# Side-chain swaps in a minibinder against the ferric uptake regulation protein

The binder covers a mostly helical patch of the ferric uptake regulation protein. Tyrosine, proline, leucine and alanine side chains form a largely nonpolar center, with lysines, an arginine and an aspartate around the rim.

Target sequence: MNRTQKQKVELLCQQRGVRLTPQRLTVLELIVTHQGAISAYDLLEQLKQIEPQAKPPTIYRALDFLVTQGFVHKVESINSYISCCVIGEHAHFSQLFICRTCDDVVEFHDNDITKQLTKHAEQIGFSVENHIVETHGTCKTCLSNNKKN

Starting minibinder, 93 residues: GLTANVSLPEARRRALAAFDRLPESDRRNFADQVRFIRRWLEERGLDVDLPPGLSGREVLRRILRVFRSAVDLAQFVAYFLGYTDAEAAALLR

Computed backbone of the complex, before any changes:
Amino acid sequence: MNRTQKQKVELLCQQRGVRLTPQRLTVLELIVTHQGAISAYDLLEQLKQIEPQAKPPTIYRALDFLVTQGFVHKVESINSYISCCVIGEHAHFSQLFICRTCDDVVEFHDNDITKQLTKHAEQIGFSVENHIVETHGTCKTCLSNNKKN
Amino acid sequence: GLTANVSLPEARRRALAAFDRLPESDRRNFADQVRFIRRWLEERGLDVDLPPGLSGREVLRRILRVFRSAVDLAQFVAYFLGYTDAEAAALLR
Repeated sequence: MNRTQKQKVELLCQQRGVRLTPQRLTVLELIVTHQGAISAYDLLEQLKQIEPQAKPPTIYRALDFLVTQGFVHKVESINSYISCCVIGEHAHFSQLFICRTCDDVVEFHDNDITKQLTKHAEQIGFSVENHIVETHGTCKTCLSNNKKN
Repeated sequence: GLTANVSLPEARRRALAAFDRLPESDRRNFADQVRFIRRWLEERGLDVDLPPGLSGREVLRRILRVFRSAVDLAQFVAYFLGYTDAEAAALLR
């Protein structure tokens, strides 16, 4: 995680009156440096290289904090986590493309998709608090690998 | 390490009560720990039926019934419910 991103995260935590403990920062850095989504299981194995006494509640409590603050997204369909590409968005709507072959995850924010979902929800009286839209498919890299076969 | 002065049925009851006193977020997260729990049990030669969709409390209840000693149960509580070894031992005295 570069200095500018770290400073932004630290400033946001200060402004929100929440503590970015060294452990919470370490977990965030492990997620940011990981390419793709990472499970809590694999994340704990990485954290144990730094903090050998870490236990499953250690990771879940850190992940709860990071998700609540909007620094990390949980990808429910694969029970894994990614860093948020727009760090600092506390309450927001996100769209994800998830590759079924390699589990690569692309995050984007399309206001038209959000507006259409909100419009539909309003028509049926459903109150939307937030959403993450998960779309499954095959990424460009995996499509290219299939052509080589 | 850990010792227990209570019967295994009493240890199970106390572990469930300890779970009920956890913060809501910790109780919710417990159900997501099934992969860790299965591996931990397998390393000890234990197996448990955990179909999808169970509440964290029901997951714990089923796990607690596979333990043959209160000591193993206390080790589980220390590792998965976030208690220190001393706190887990105190719970079971």

Helix 2 of the binder lies across the target's Tyr41, Pro56 and Tyr60, and its polar side chains reach the target's Arg61, Asp64 and Lys74. Helix 5 and the loop after it meet the target's Lys48, Lys55 and Pro56.

All structures here are computed, so every effect on binding is a prediction rather than a measurement. Each trial is made on the working design, the best so far, and compared with it.

## Trial 1

The first swaps are arginine 39 to tyrosine and phenylalanine 80 to leucine. In the starting binder, Arg39 rests against the target's Tyr41, and Phe80 against its Pro56.

The variant ranks far lower and is set aside. It has no reliable modeled pose, so its contacts are unknown. Leucine may cover the proline less well than a flat ring does, but either swap could be responsible.

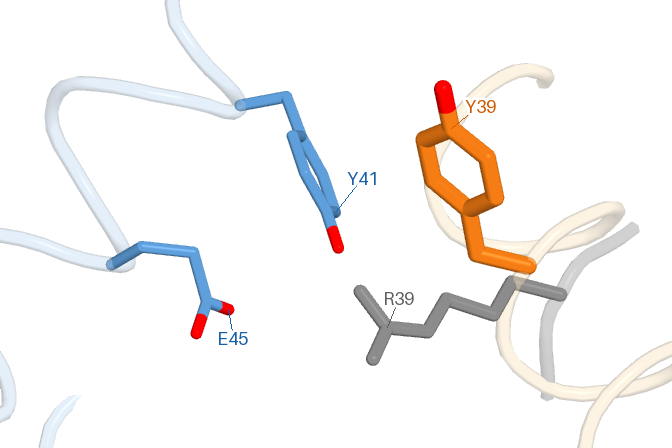
Arginine 39 to tyrosine near the target's Tyr41 and Glu45, with the old side chain gray, the new one orange and target residues blue. Throughout, dashed lines are the polar contacts of just the one model drawn; only those that persist from model to model count as bonds in the text.

## Trial 2

Helix 2 takes serine 25 to aspartate and aspartate 32 to proline. Ser25 grazes the target's Asp64. Asp32 meets the target's Tyr60 through packing and a backbone hydrogen bond, and forms a salt bridge with its Lys74.

This pair underperforms in silico and is dropped. The binder cannot be placed with confidence. Proline lacks a backbone amide hydrogen and may distort the helix, while the new aspartate may repel Asp64.

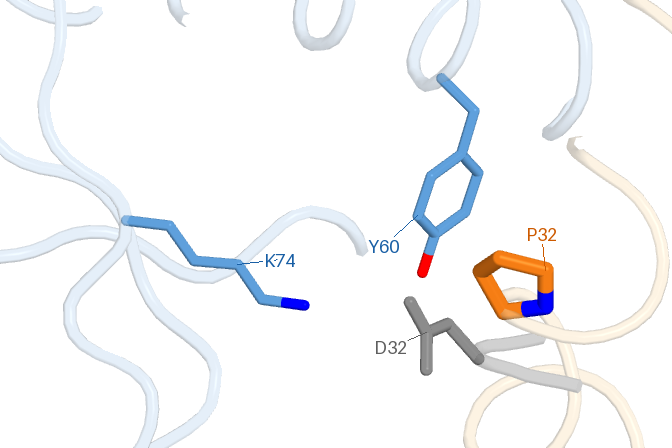
Aspartate 32 to proline beside the target's Tyr60 and Lys74.

## Trial 3

The swap is phenylalanine 36 to methionine. Phe36 projects from helix 2 into the target's nonpolar center, touching Ala40, Tyr41, Leu44, Pro56 and Tyr60.

The change is predicted to improve binding, and Met36 joins the working design. Methionine touches the same residues, so the benefit may come from fit: a flexible hydrophobic chain can follow an uneven surface more easily than a rigid ring.

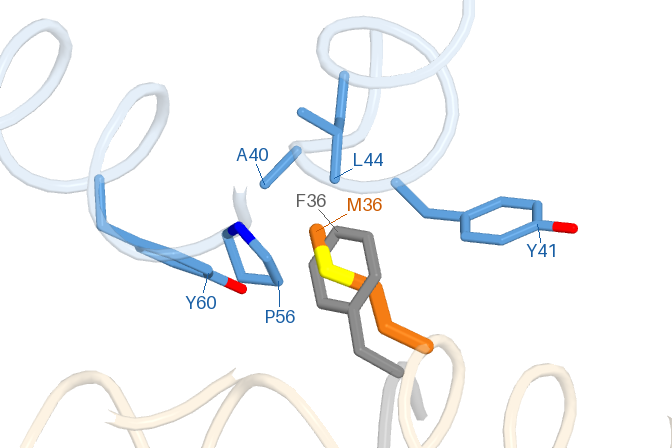
Phenylalanine 36 to methionine among the target's Ala40, Tyr41, Leu44, Pro56 and Tyr60.

## Trial 4

Next comes aspartate 26 to glutamine, at a helix 2 position that forms a salt bridge with the target's Arg61.

The ranking is about the same, and Asp26 stays. Glutamine gives up the bridge and only brushes the target's Pro57. The charge pair seems to add little, perhaps because water competes for both partners.

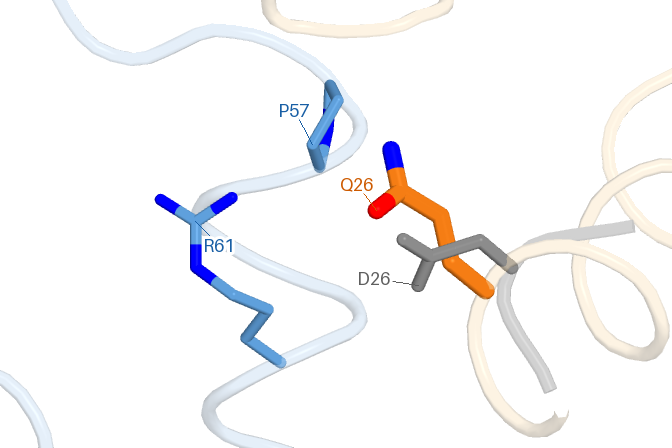
Aspartate 26 to glutamine near the target's Pro57 and Arg61.

## Trial 5

This trial combines aspartate 26 to tryptophan with phenylalanine 80 to leucine. Asp26 pairs with the target's Arg61, and Phe80 lies on its Pro56.

Binding is predicted to be severely impaired, so neither swap is kept. No dependable pose emerges. Leu80 is shared with trial 1, which casts suspicion on it, although a bulky tryptophan may not fit where glutamine does.

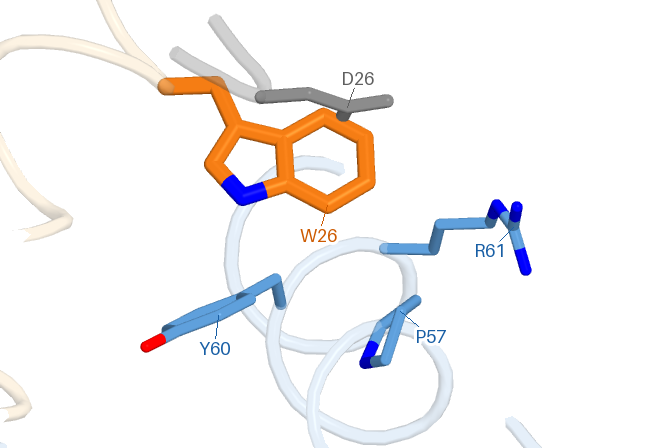
Aspartate 26 to tryptophan with the target's Pro57, Tyr60 and Arg61.

## Trial 6

Neighbors in helix 5 change together: phenylalanine 80 to serine and leucine 81 to proline. Phe80 covers the target's Pro56, while Leu81 skims its Pro57 and Arg61.

The variant underperforms by a wide margin in silico and is discarded. Its placement on the target is uncertain. Serine offers little nonpolar surface and proline may disrupt the helix, so both are plausible causes.

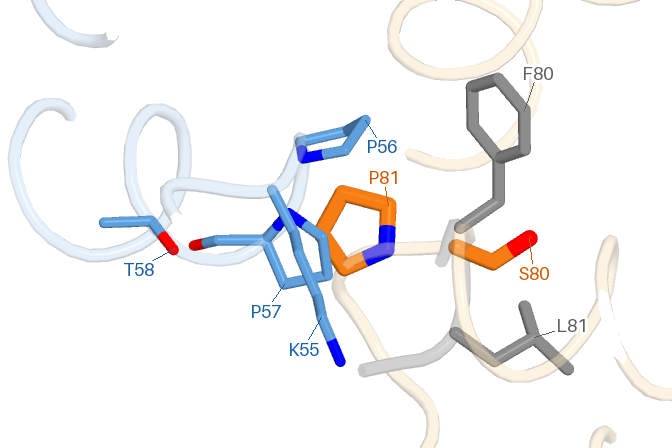
Leucine 81 to proline and phenylalanine 80 to serine, overlaid on the earlier design's pose near the target's Lys55, Pro56, Pro57 and Thr58.

## Trial 7

Glutamine 75 to arginine alters a helix 5 residue that has no consistent contact with the target.

Predicted binding is essentially unchanged, and the working design keeps Gln75. Arginine finds no lasting partner either, which suggests that the position lies outside the interface.

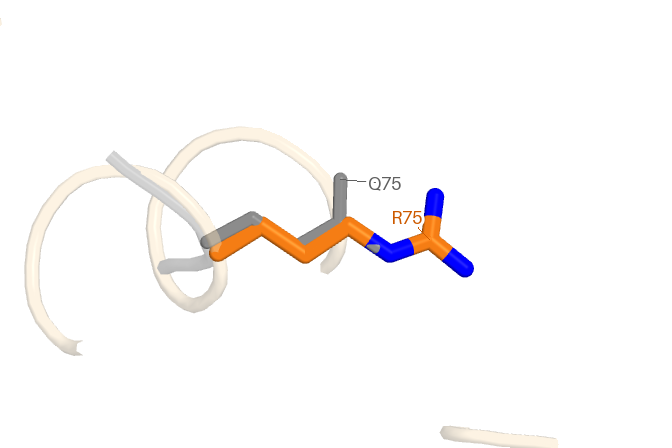
Glutamine 75 to arginine, with no target residue near enough to draw.

## Trial 8

In helix 2, the swap is arginine 35 to tryptophan. Arg35 leans on the target's Tyr41.

The two designs rank about level, so Arg35 remains. Tryptophan makes no persistent contact, and the binder's Met36 loses its packing against the target's Tyr60. The contacts do not explain why these losses cost so little.

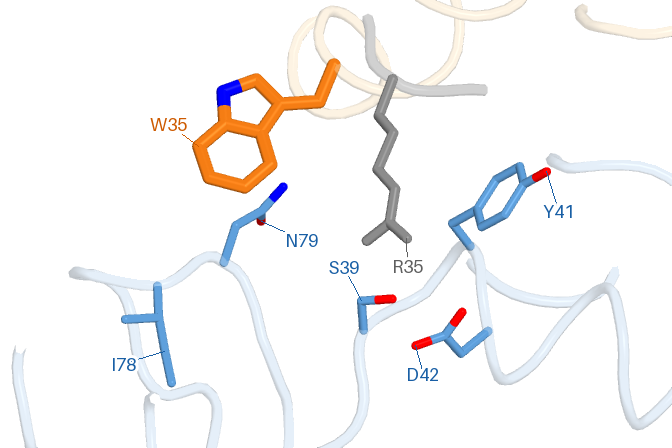
Arginine 35 to tryptophan near the target's Ser39, Tyr41, Asp42, Ile78 and Asn79.

## Trial 9

Serine 25 to threonine is paired with tyrosine 79 to phenylalanine. Ser25 lightly touches the target's Asp64. Tyr79, in helix 5, lies against the target's Lys55 and Pro56 and hydrogen-bonds to its Lys48.

The pair ranks far lower and is not carried forward. Thr25 keeps the light touch and Phe79 keeps the packing, but the bond to Lys48 disappears with the hydroxyl. That loss is the likeliest cause, though the swaps are not tested separately.

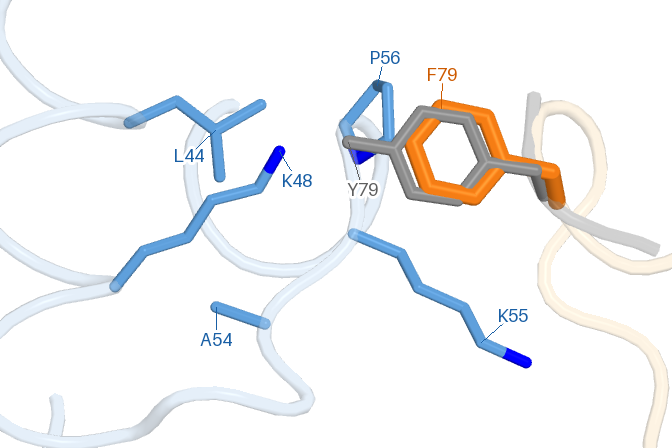
Tyrosine 79 to phenylalanine among the target's Leu44, Lys48, Ala54, Lys55 and Pro56.

## Trial 10

The swaps are glutamine 33 to alanine in helix 2 and leucine 81 to phenylalanine in helix 5. Gln33 sits against the target's Tyr60, and Leu81 just reaches its Pro57 and Arg61.

This variant outperforms the working design in silico and replaces it. Ala33 still meets Tyr60, and Phe81 makes the same glancing contacts as leucine, so the contacts offer no clear explanation. Alanine's small size and preference for helices may help, but neither swap can be credited alone.

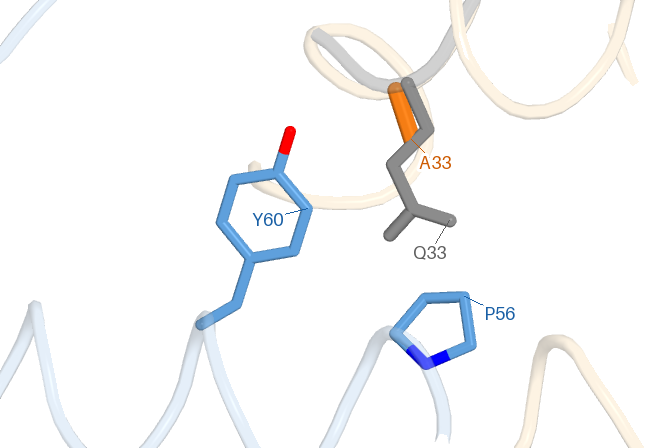
Glutamine 33 to alanine beside the target's Pro56 and Tyr60.

## Trial 11

Helix 3 takes arginine 39 to lysine. In the current working design, Arg39 both rests on the target's Tyr41 and hydrogen-bonds to it.

The ranking hardly moves, and Arg39 is retained. Lysine preserves the charge and the packing without the hydrogen bond, which therefore appears dispensable.

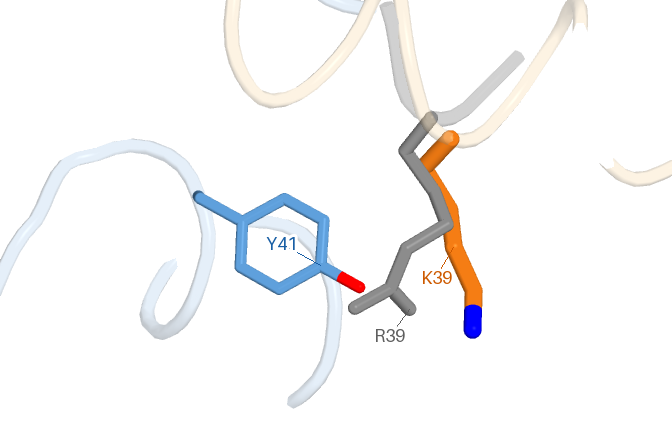
Arginine 39 to lysine next to the target's Tyr41.

## Trial 12

Two binder loop residues change: isoleucine 37 to glutamine and phenylalanine 67 to alanine. Neither original side chain is in regular contact with the target.

Together they are predicted to improve binding, and both enter the working design. Gln37 brushes the target's Tyr41, Leu44 and Pro56, while Ala67 has no steady partner. Elsewhere, the binder's Arg28 gains a salt bridge to the target's Asp64, and its Ala78 gains a backbone hydrogen bond to the target's Lys55. The binder's Met36 and Arg39 lose contact with the target's Leu44 and Tyr41, respectively. These scattered changes suggest that the binder settles a little differently, through either swap or both.

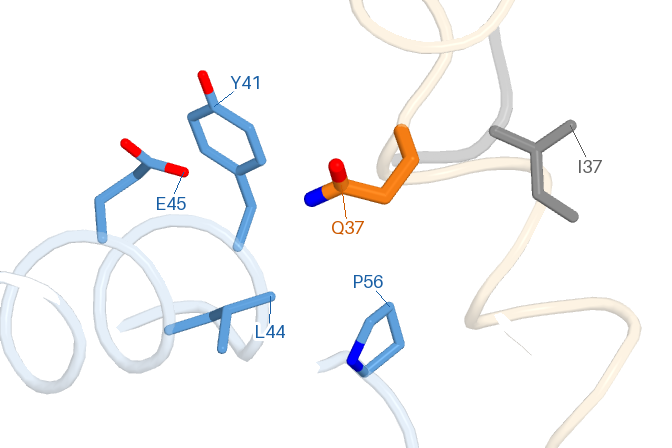
Isoleucine 37 to glutamine near the target's Tyr41, Leu44, Glu45 and Pro56.

## Trial 13

The single swap is phenylalanine 81 to arginine. Phe81 makes only marginal contact with the target's Pro57 and Arg61.

The variant ranks far below the working design, which keeps Phe81. Arg81 grazes only Pro57, and the backbone bond between the binder's Ala78 and the target's Lys55 is lost. A positive charge may be unwelcome near the target's Lys55 and Arg61, or helix 5 may need a nonpolar residue here to sit properly.

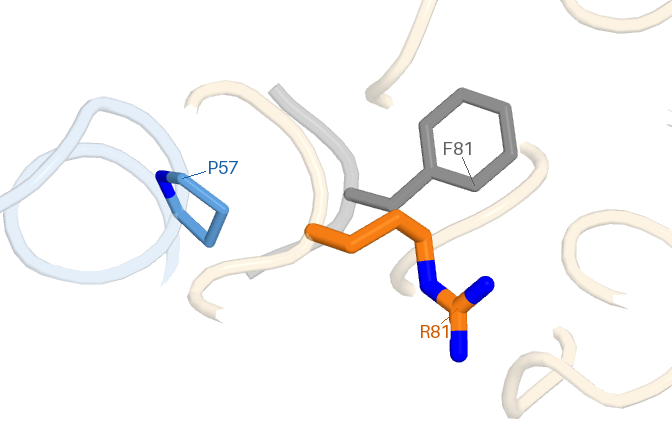
Phenylalanine 81 to arginine beside the target's Pro57.

## Trial 14

Alanine 33 to tryptophan comes with glutamine 37 to isoleucine, the starting residue there. Ala33 touches the target's Tyr60, and Gln37 skims its Tyr41, Leu44 and Pro56.

In silico, the pair underperforms heavily and is rejected. Trp33 spreads over the target's Pro56, Pro57 and Tyr60, while Ile37 has no stable contact. The binder's Asp26 and Met36 gain packing against the target's Arg61 and Leu44, respectively, but its Arg28 loses the bridge to Asp64. Despite the added contacts, the large ring may wedge helix 2 out of position, and removing Gln37 may also contribute.

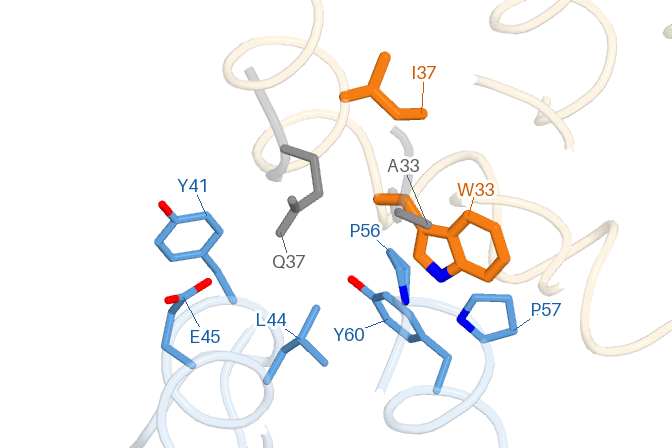
Alanine 33 to tryptophan and glutamine 37 to isoleucine with the target's Tyr41, Leu44, Glu45, Pro56, Pro57 and Tyr60.

## Trial 15

Helix 5 takes tyrosine 79 to arginine and phenylalanine 80 to methionine. Both rings lie on the target's Pro56. Tyr79 also packs along the target's Lys48 and Lys55 and hydrogen-bonds to Lys48.

The swaps are predicted to impair binding, and both rings stay. The new side chains still reach Pro56, but Arg79 loses the lysine contacts and puts a positive charge near Lys48. Repulsion probably contributes, while the share due to Met80 is unknown.

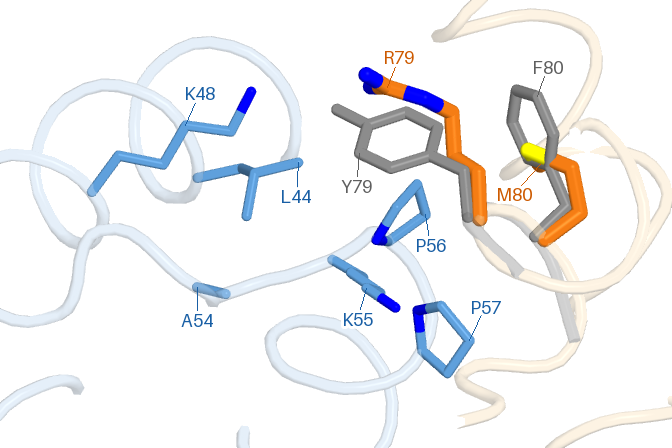
Tyrosine 79 to arginine and phenylalanine 80 to methionine near the target's Lys48, Lys55, Pro56 and Pro57.

## Trial 16

Here arginine 28 to asparagine accompanies phenylalanine 80 to tryptophan. Arg28, in helix 2, bridges to the target's Asp64, and Phe80 rests on its Pro56.

The result ranks far lower, leaving the working design as it is. Asn28 has no lasting contact, while Trp80 stays on Pro56. The binder's Gln37 gains packing against the target's Tyr41, but its Met36 comes away from Tyr41 and Pro56, and its Asp32 from Tyr60. The larger ring may pry helix 2 off the target, although the lost bridge cannot be ruled out.

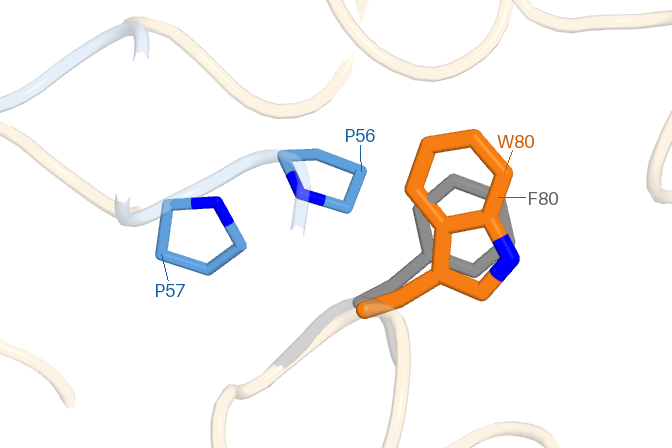
Phenylalanine 80 to tryptophan beside the target's Pro56 and Pro57.

## Trial 17

The swaps are asparagine 29 to glutamine and tyrosine 79 to asparagine. Asn29, in helix 2, lies against the target's Tyr60 and hydrogen-bonds to its Asp64. Tyr79 contacts the target's Lys48, Lys55 and Pro56, with a hydrogen bond to Lys48.

The combination is predicted to impair binding greatly and is dropped. No trustworthy pose is found. Asparagine is probably too short to stand in for tyrosine, and glutamine's extra length may misalign the bond to Asp64.

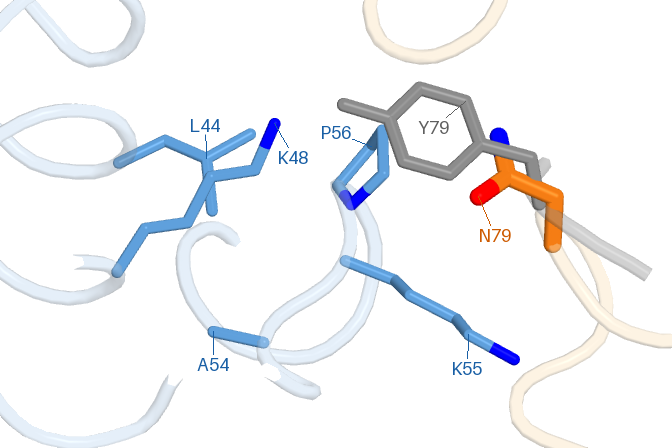
Tyrosine 79 to asparagine among the target's Leu44, Lys48, Ala54, Lys55 and Pro56.

## Trial 18

Arginine 28 to glycine is combined with tyrosine 83 to phenylalanine. Arg28 pairs with the target's Asp64, and the loop residue Tyr83 makes a backbone hydrogen bond to the target's Lys55.

The variant performs about equally in silico, and neither swap is adopted. Phe83 keeps the backbone bond, which needs no ring hydroxyl. Gly28 loses the salt bridge, suggesting that its loss is not the main problem in trials 14 and 16.

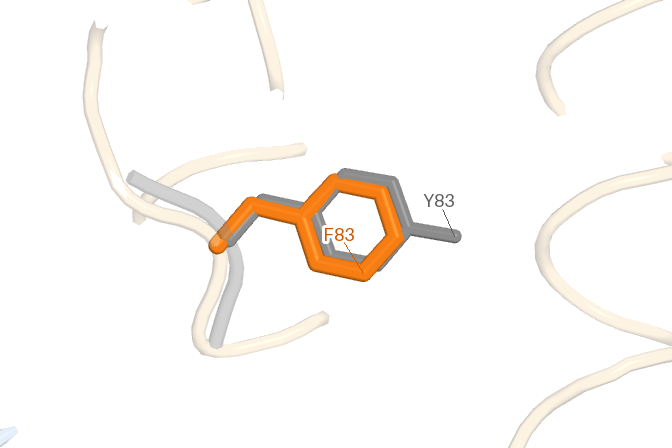
Tyrosine 83 to phenylalanine, with no target residue close enough to show.

## The best design

The working design from trial 12 is the best overall. It carries phenylalanine 36 to methionine, glutamine 33 to alanine, leucine 81 to phenylalanine, isoleucine 37 to glutamine and phenylalanine 67 to alanine. It ranks far higher than the start, and its interface is predicted with confidence.

Final sequence: GLTANVSLPEARRRALAAFDRLPESDRRNFADAVRMQRRWLEERGLDVDLPPGLSGREVLRRILRVARSAVDLAQFVAYFFGYTDAEAAALLR

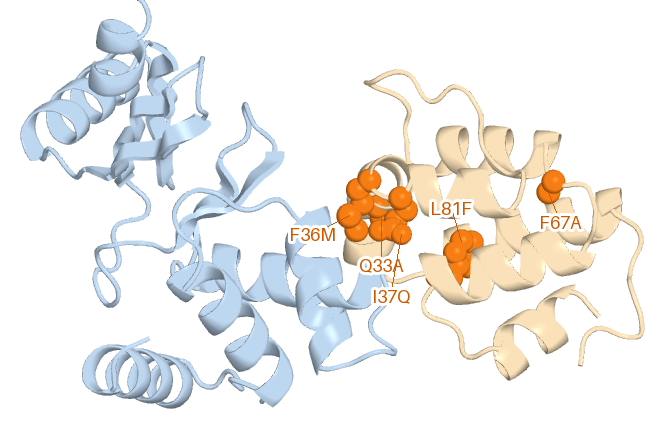
The whole final complex, with the target pale blue, the binder pale orange and side chains that differ from the start as orange spheres.

## What this target wants from a binder

The predictions favor well-fitted cover for the target's Pro56 and Tyr60. On binder helix 2, flexible, hydrophobic Met36 is preferred to phenylalanine, the only gain traced to a single swap. The binder's Asn29, Asp32 and small Ala33 lie against Tyr60, with Asn29 also bonding to the target's Asp64. In the binder's loops, Gln37 and Ala67 are favored as a pair.

On helix 5, the favored arrangement is Tyr79, whose ring packs while its hydroxyl reaches the target's Lys48, then Phe80 on the target's Pro56, then a nonpolar residue at 81. Every variant replacing Tyr79 or Phe80 ranks lower, though each carries two swaps. Backbone hydrogen bonds from the binder's Ala78 and Tyr83 hold the target's Lys55.

The predictions disfavor variants with proline in the contact helices, arginine at binder positions 79 or 81, or tryptophan at 33 or 80. They tolerate losing the salt bridge at binder position 26 or 28, and the swaps tried at 35, 39, 75 and 83. On this surface, modeled binding appears to depend more on side-chain fit at the center than on charge pairs at the rim.